User: How can a small protein grip a surface that mixes small nonpolar side chains with long charged ones and exposed backbone? That is the problem at this site on aminoacrylate peracid reductase RutC.

Target: MNDNTRQHQGRQAIYSGSEYERTYSYARAVALNGHIRLSGTTGYDYVADVLADGAQAQTEQIFRNAGHALGQAGATLRDVVRVRIYIARVEDYDAVMDVYAAAFRGVDPACTTVQAGLFDPAIRVEIDMDAIVDATA

Starting minibinder: SDVSAFLTVEELIALLDEYGIDDEELDEALAEYEEDDELYVNFVRIGDYYYVFYQAEDGEAAFFRIPVED

The predicted pose of the binder on its target:
Amino acid sequence: MNDNTRQHQGRQAIYSGSEYERTYSYARAVALNGHIRLSGTTGYDYVADVLADGAQAQTEQIFRNAGHALGQAGATLRDVVRVRIYIARVEDYDAVMDVYAAAFRGVDPACTTVQAGLFDPAIRVEIDMDAIVDATA
Amino acid sequence: SDVSAFLTVEELIALLDEYGIDDEELDEALAEYEEDDELYVNFVRIGDYYYVFYQAEDGEAAFFRIPVED
């Protein structure tokens, strides 16, 4: 867990253990000055080492993964202000959006949802997010 | 109805009992916490399902989709 973060000049990089993060020079999340940016996240379960089966389960896993990354920066899904949802198959729209709506009820981030080609046919959905934690209110 | 709030584990359990939700996996997951531990919780019904999301301070997060019983 501790080796999954790096600190440099107030910038915190958070890693999930994914081989792609090291190979392609990106973090799971970056936090700086109260702004947290999450990389595109899939429904891969890093504990079980398997991609969740189907769009609904993948979306649930995405939000577990996002919650974990945000937690390492001292944030929760409550702090998310921007969500971008990339859905591979149009017929998966309802399955993905029902989970999203449940996860963000009462938070209401700015949200974009589009159909898009994803790297692997098994990946049904990918999501990136931005959060802000400067809670002056 | 809908809840988006920080709740103690005890408060979340009471909420689930109010809605008649009896889910073994969710009960086992919540048993890992002390009753006064605080979680960020989203609880909502969409269609024929209850959705329960929570996130603990340490970043552990869980998501459950539970059929509404007639």

Advisor: The binder lays a sheet across the target's helices and loops. Its Val44, Ile46, Tyr51 and Phe63 cover the nonpolar patch around target Val99, Ala102 and Ala103, while its Asn42 and Gln55 hydrogen bond to target backbone. All structures and binding effects here come from computation rather than measurement. Each round edits the running best binder and is compared with it.

User: How does D58N+F63I look for binding?

Advisor: Promising: predicted binding improves, and both edits are kept. On the fourth strand, binder Ile63 retains contact with target Glu60, Val99 and Ala103 and adds Ala102, while loop residue Asn58 grazes target Gly71. Binder Tyr51 also gains target Asp98 and Val99. This round alone cannot divide the credit.

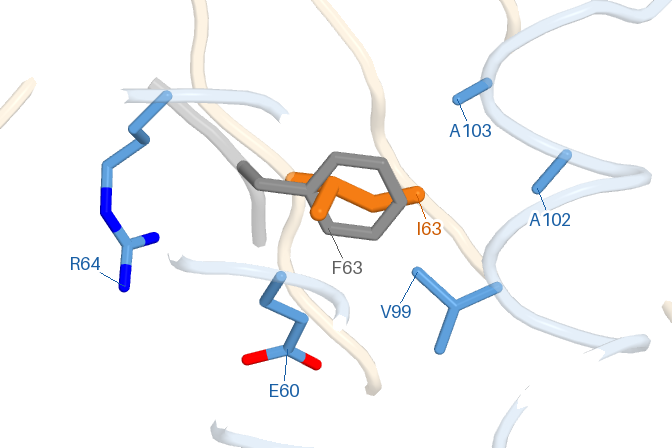
F63I beside target Glu60, Val99, Ala102 and Ala103, with the old side chain gray, the new orange and the target blue. Throughout, dashed lines are the polar contacts of just the one model drawn; a bond that most other predictions lack is treated as absent in the text.

User: Suppose E28A+Y40W+A62D is introduced. What happens?

Advisor: Predicted binding improves, and all three carry forward. Binder Asp62 forms a salt bridge with target Arg64, which alanine only brushes. Binder Trp40 rests on target Arg78 as tyrosine does, and helical position 28 makes no lasting contact. The charge pair is a plausible but unisolated cause.

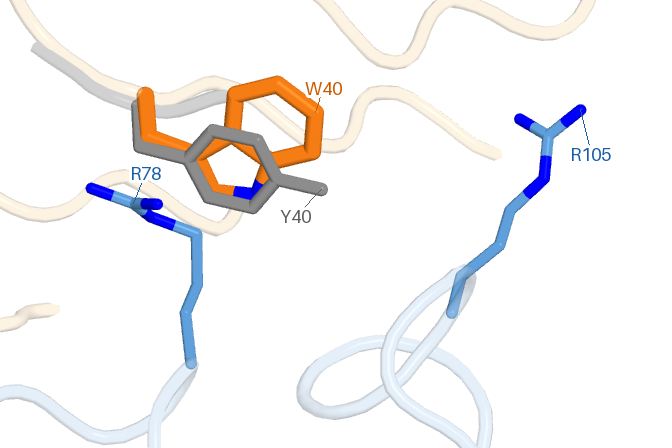
Y40W beside target Arg78 and Arg105.

User: Is Y51I+E60Q+D62E enhancing, neutral or detrimental for affinity?

Advisor: Strongly detrimental, as modelled. Binder position 51 loses target Val99, and binder position 60 gives up its hydrogen bond and packing with target His68. Binder Glu62 still pairs with target Arg64. Any of the three could contribute.

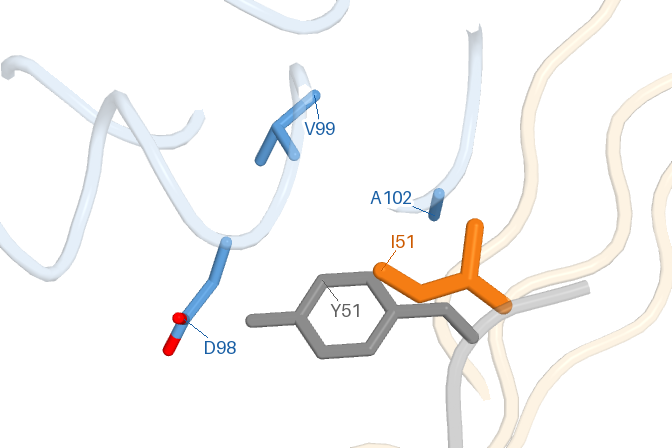
Y51I beside target Asp98, Val99 and Ala102.

User: Does binding rise after D2Y+Y51F+R65M?

Advisor: No, it is predicted to fall sharply. Binder Tyr2 trades a salt bridge with target Arg105 for a hydrogen bond and packing, and binder Met65 lacks arginine's hydrogen bond to target Gln56. Binder Phe51 still covers the nonpolar patch, so lost polar interactions may be responsible.

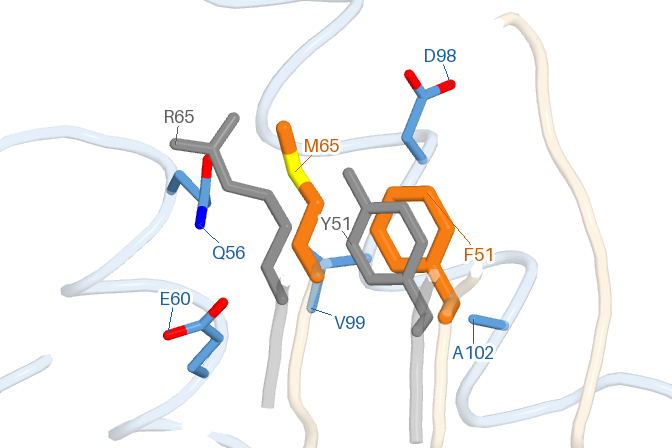
Y51F+R65M beside target Gln56, Asp98, Val99 and Ala102.

User: How does D2E+Y51R look?

Advisor: Very poor: predicted binding deteriorates greatly, and no reliable bound arrangement emerges. Binder Tyr51 normally lies against target Val99 and Ala102, where a charge may be unwelcome, but there are no trustworthy new contacts to confirm this.

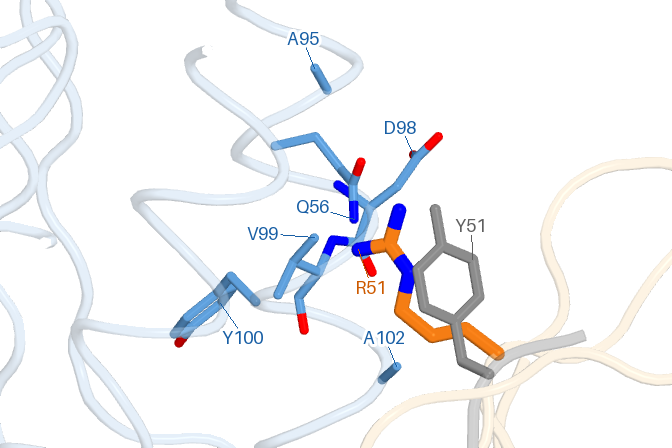
Y51R laid onto the earlier design's pose, beside target Asp98, Val99 and Ala102.

User: What would happen with F6W?

Advisor: Probably little change in computed binding, so the running best stays. Either ring on the binder's first strand lies against target Arg78, and the larger one finds no additional partner.

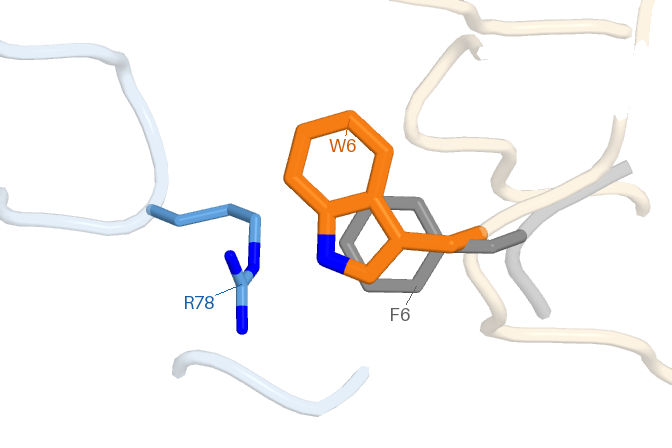
F6W beside target Arg78.

User: How would you classify Y51I alone?

Advisor: Strongly detrimental to predicted affinity. On the binder's third strand, isoleucine keeps target Ala102 but loses Val99. The shorter, branched side chain apparently cannot span the patch as tyrosine does, which could also account for the earlier result with Y51I+E60Q+D62E.

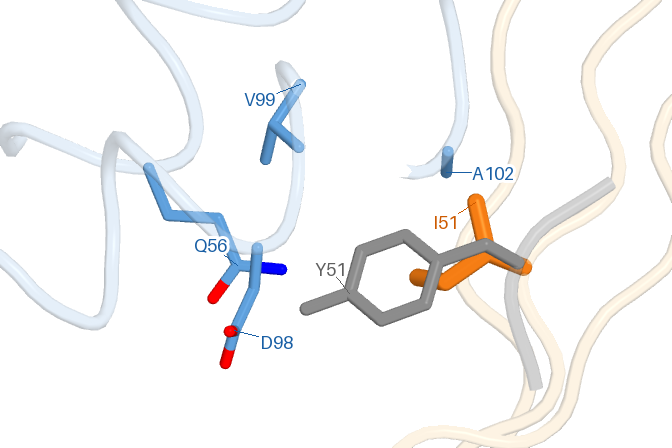
Y51I beside target Gln56, Asp98, Val99 and Ala102.

User: Does binding rise after I63F?

Advisor: No, computed binding falls steeply. The restored ring touches more of the target, including its Phe63, Val99 and Ala103. However, binder Tyr51 loses target Val99, and binder Asn42 loses hydrogen bonds to the backbone of target Ala102 and Arg105. Extra bulk may unseat these neighbours, which supports a role for isoleucine in the first round's gain.

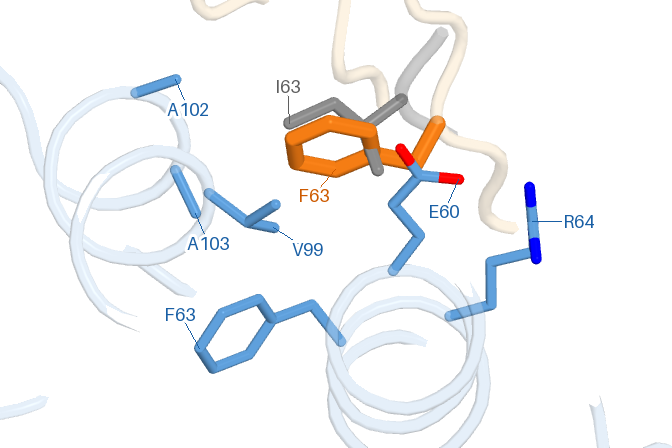
I63F beside target Glu60, Phe63, Arg64, Val99 and Ala103.

User: How does V3W+G59T look for binding?

Advisor: Poor, with a large predicted decline. Binder position 3 has no steady partner either way. Binder Gly59 skims the target around Gly67, His68 and Thr76, whereas threonine grazes only target Gly67 and Gly71, and binder Gln55 stops packing against target Leu77. There may be little room for a side chain here.

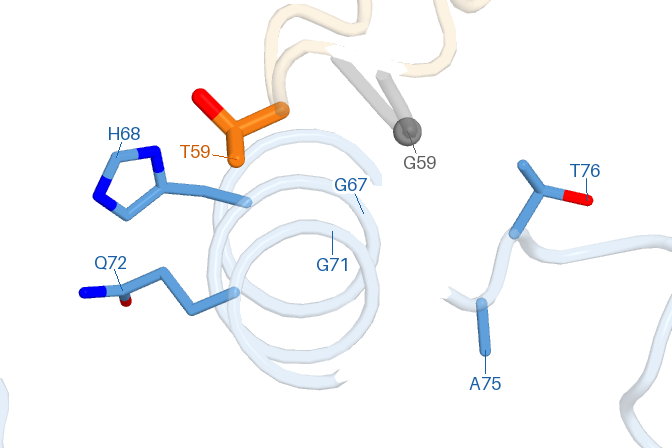
G59T beside target Gly67, His68, Gly71 and Thr76.

User: Suppose the binder takes G59L+E60Y. What follows?

Advisor: Binding is expected to weaken greatly. Binder Leu59 only brushes target Gly67, and binder Tyr60 touches target His68 without glutamate's hydrogen bond. Binder Gln55 again loses its packing with target Leu77. Both glycine replacements suggest a need for close approach, though neither comes alone.

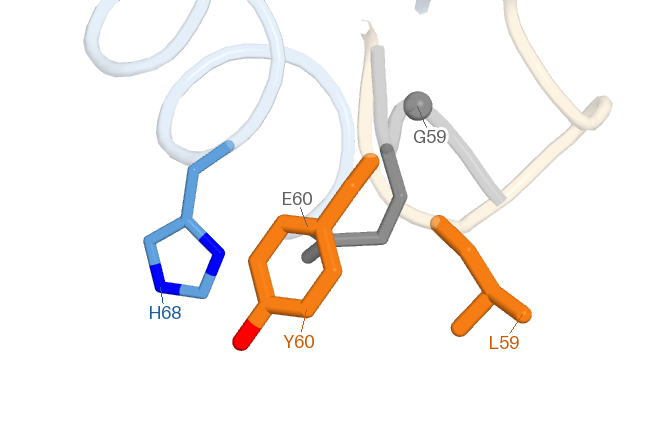
G59L+E60Y beside target His68, with the old binder laid onto the new pose.

User: Is Y54F enhancing, neutral or detrimental?

Advisor: Enhancing, by prediction, and it joins the running best. Neither ring at this third-strand position makes steady target contact, although binder Ile63 gains packing with target Ala103. Removing the hydroxyl may act through the binder's own fold; direct contacts do not explain the gain.

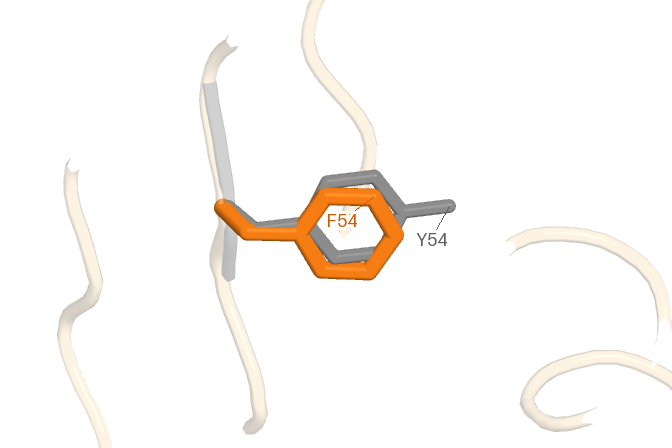
Y54F, with no target residue close enough to be drawn.

User: Does D62L raise binding?

Advisor: No, predicted binding drops sharply. Leucine touches target Arg64 but cannot replace aspartate's salt bridge. Binder Ile63 also loses its backbone hydrogen bond to that arginine, and binder Glu60 lets go of target His68. The aspartate seems to help anchor the fourth strand.

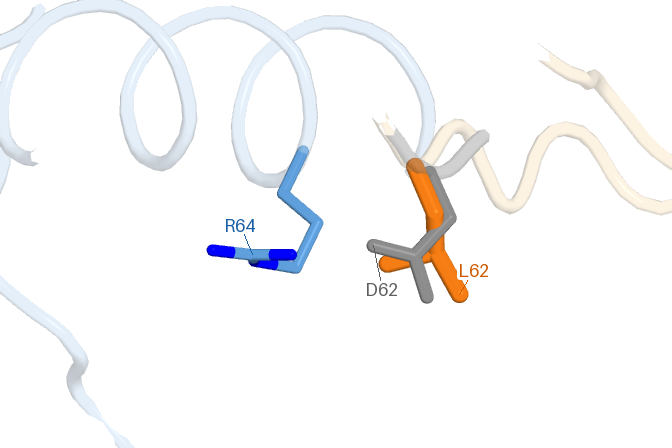
D62L beside target Arg64.

User: How does I46S+D62I+R65H look?

Advisor: Poor; modelled binding deteriorates. Binder His65 keeps target Gln56 and adds hydrogen bonding to target Glu60. However, binder Ile62 forfeits the salt bridge to target Arg64, and binder Ser46 scarcely reaches target Asp98, where isoleucine rests. The losses apparently outweigh the additions.

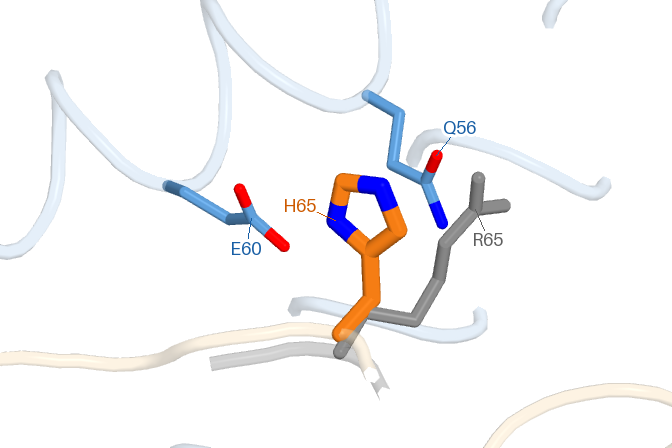
R65H beside target Gln56 and Glu60.

User: What would I46A+I63P do?

Advisor: It would probably weaken binding greatly, and the modelled complex is too uncertain to read. Alanine shortens the side chain that meets target Asp98. Proline removes a backbone NH and could distort the binder's strand beside target Arg64, but both explanations are inferences.

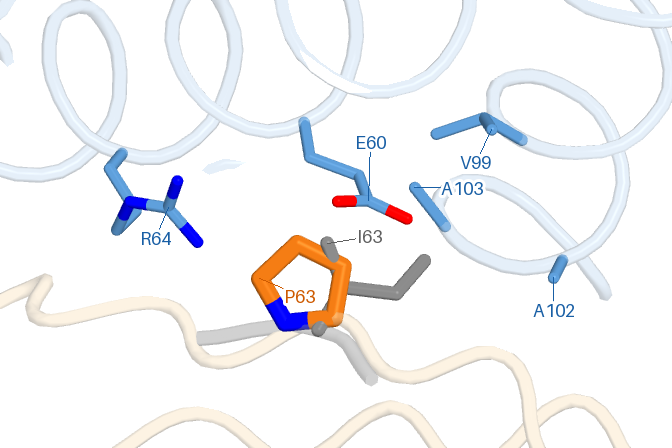
I63P beside target Glu60, Arg64, Val99 and Ala103.

User: How would you classify L16V+A61V+I63F?

Advisor: Strongly detrimental in the predictions. Binder Val61 gains packing with target Arg64, while helical position 16 has no steady partner. Binder Asp62 loses its salt bridge, and binder Tyr51 loses target Val99. That last loss echoes I63F alone, so the ring may again be interfering.

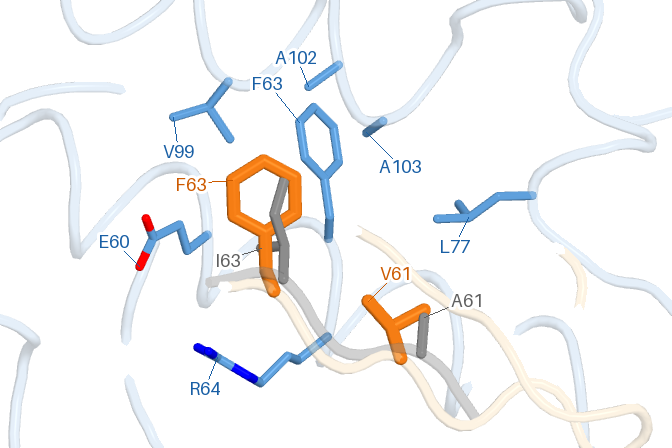
A61V+I63F beside target Glu60, Arg64, Leu77, Val99 and Ala103.

User: Does binding rise after D2E+D62E?

Advisor: No, it is predicted to fall. Both longer acids keep their salt bridges, to target Arg105 and Arg64 respectively, so the contacts leave this unexplained. Glutamate's extra flexibility might carry a cost.

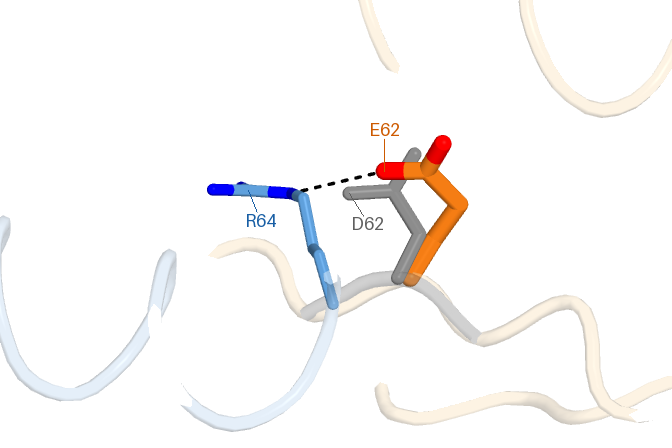
D62E beside target Arg64.

User: How does Y51N+E57Y look?

Advisor: Very poor: computed binding is far weaker, and the binder's placement is uncertain. Small, polar asparagine probably cannot replace the ring over target Val99 and Ala102. Binder Glu57, in a loop, only grazes target Thr76, but its replacement could also contribute.

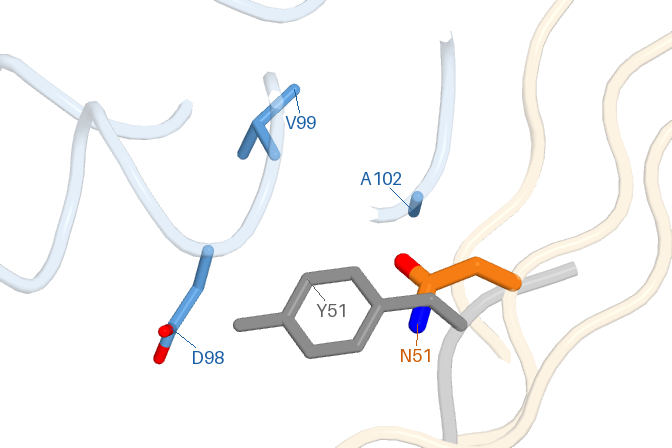
Y51N beside target Asp98, Val99 and Ala102.

User: Suppose I13R is introduced. What happens?

Advisor: Little change in binding is expected, and the edit is not kept. Neither residue on the binder's first helix holds a target contact. Binder Tyr51 loses target Asp98, apparently at little cost.

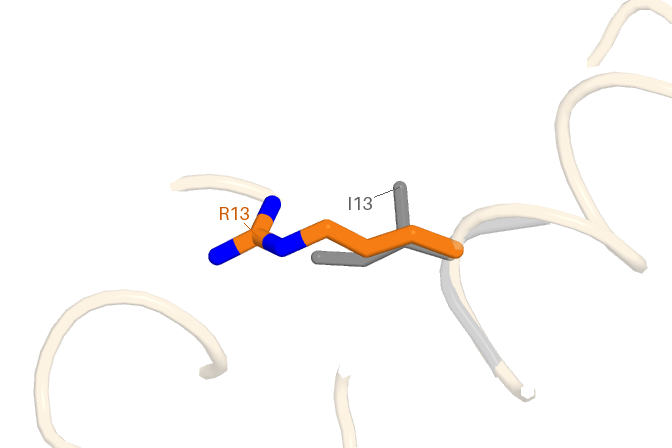
I13R, with no target residue near enough to be drawn.

User: Is N42M+I63Y+R65Q enhancing, neutral or detrimental?

Advisor: Strongly detrimental by prediction, with no dependable model of the complex. Methionine cannot reproduce binder Asn42's side-chain hydrogen bonds to target backbone, tyrosine returns a ring to binder position 63, and glutamine shortens the reach toward target Gln56. Their separate effects are unknown.

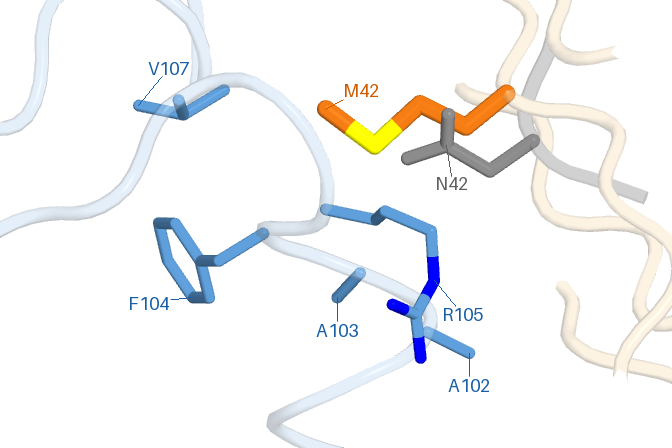
N42M beside target Ala102, Ala103, Phe104 and Arg105.

User: Which design is best overall?

Advisor: The one carrying E28A+Y40W+Y54F+D58N+A62D+F63I. It is predicted to bind far better than the start, with a confidently modelled interface.

Final design: SDVSAFLTVEELIALLDEYGIDDEELDAALAEYEEDDELWVNFVRIGDYYYVFFQAENGEADIFRIPVED

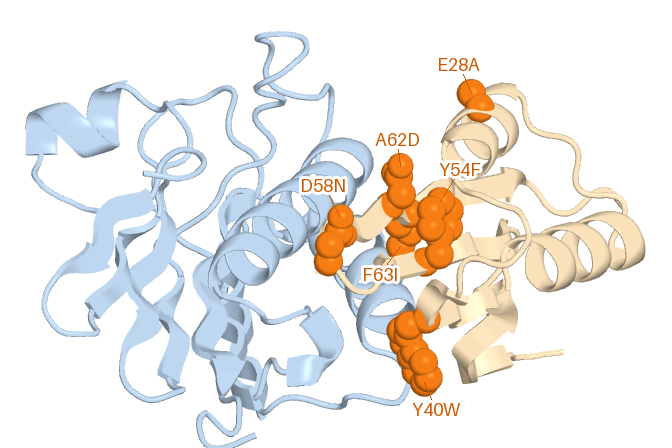
The final complex, with the target pale blue, the binder pale orange and side chains that differ from the start as orange spheres.

User: What does this target want from a binder?

Advisor: The predictions favor a fitted cover for target Val99, Ala102 and Ala103, with tyrosine at binder position 51 and compact isoleucine at 63. Beside it, they favor aspartate at binder position 62, facing target Arg64. Single edits support all three choices, as well as binder Phe54, which seems to act indirectly.

Other preferences rest on modelled contacts or combined edits. Binder Asn42 and Gln55 supply amides for target backbone, while binder Asp2, Glu60 and Arg65 provide polar partners for target Arg105, His68 and Gln56, respectively. Binder Phe6 and Trp40 offer rings to target Arg78, and binder Val44, Ile46 and Phe53 complete the packing. Glycine looks safest at binder position 59.

The predictions argue against shortening or charging binder position 51, putting a ring or proline at 63, and replacing the acid at 62 with a nonpolar side chain. They favor residues that leave their neighbours' interactions intact, even when a larger one would touch more of the target.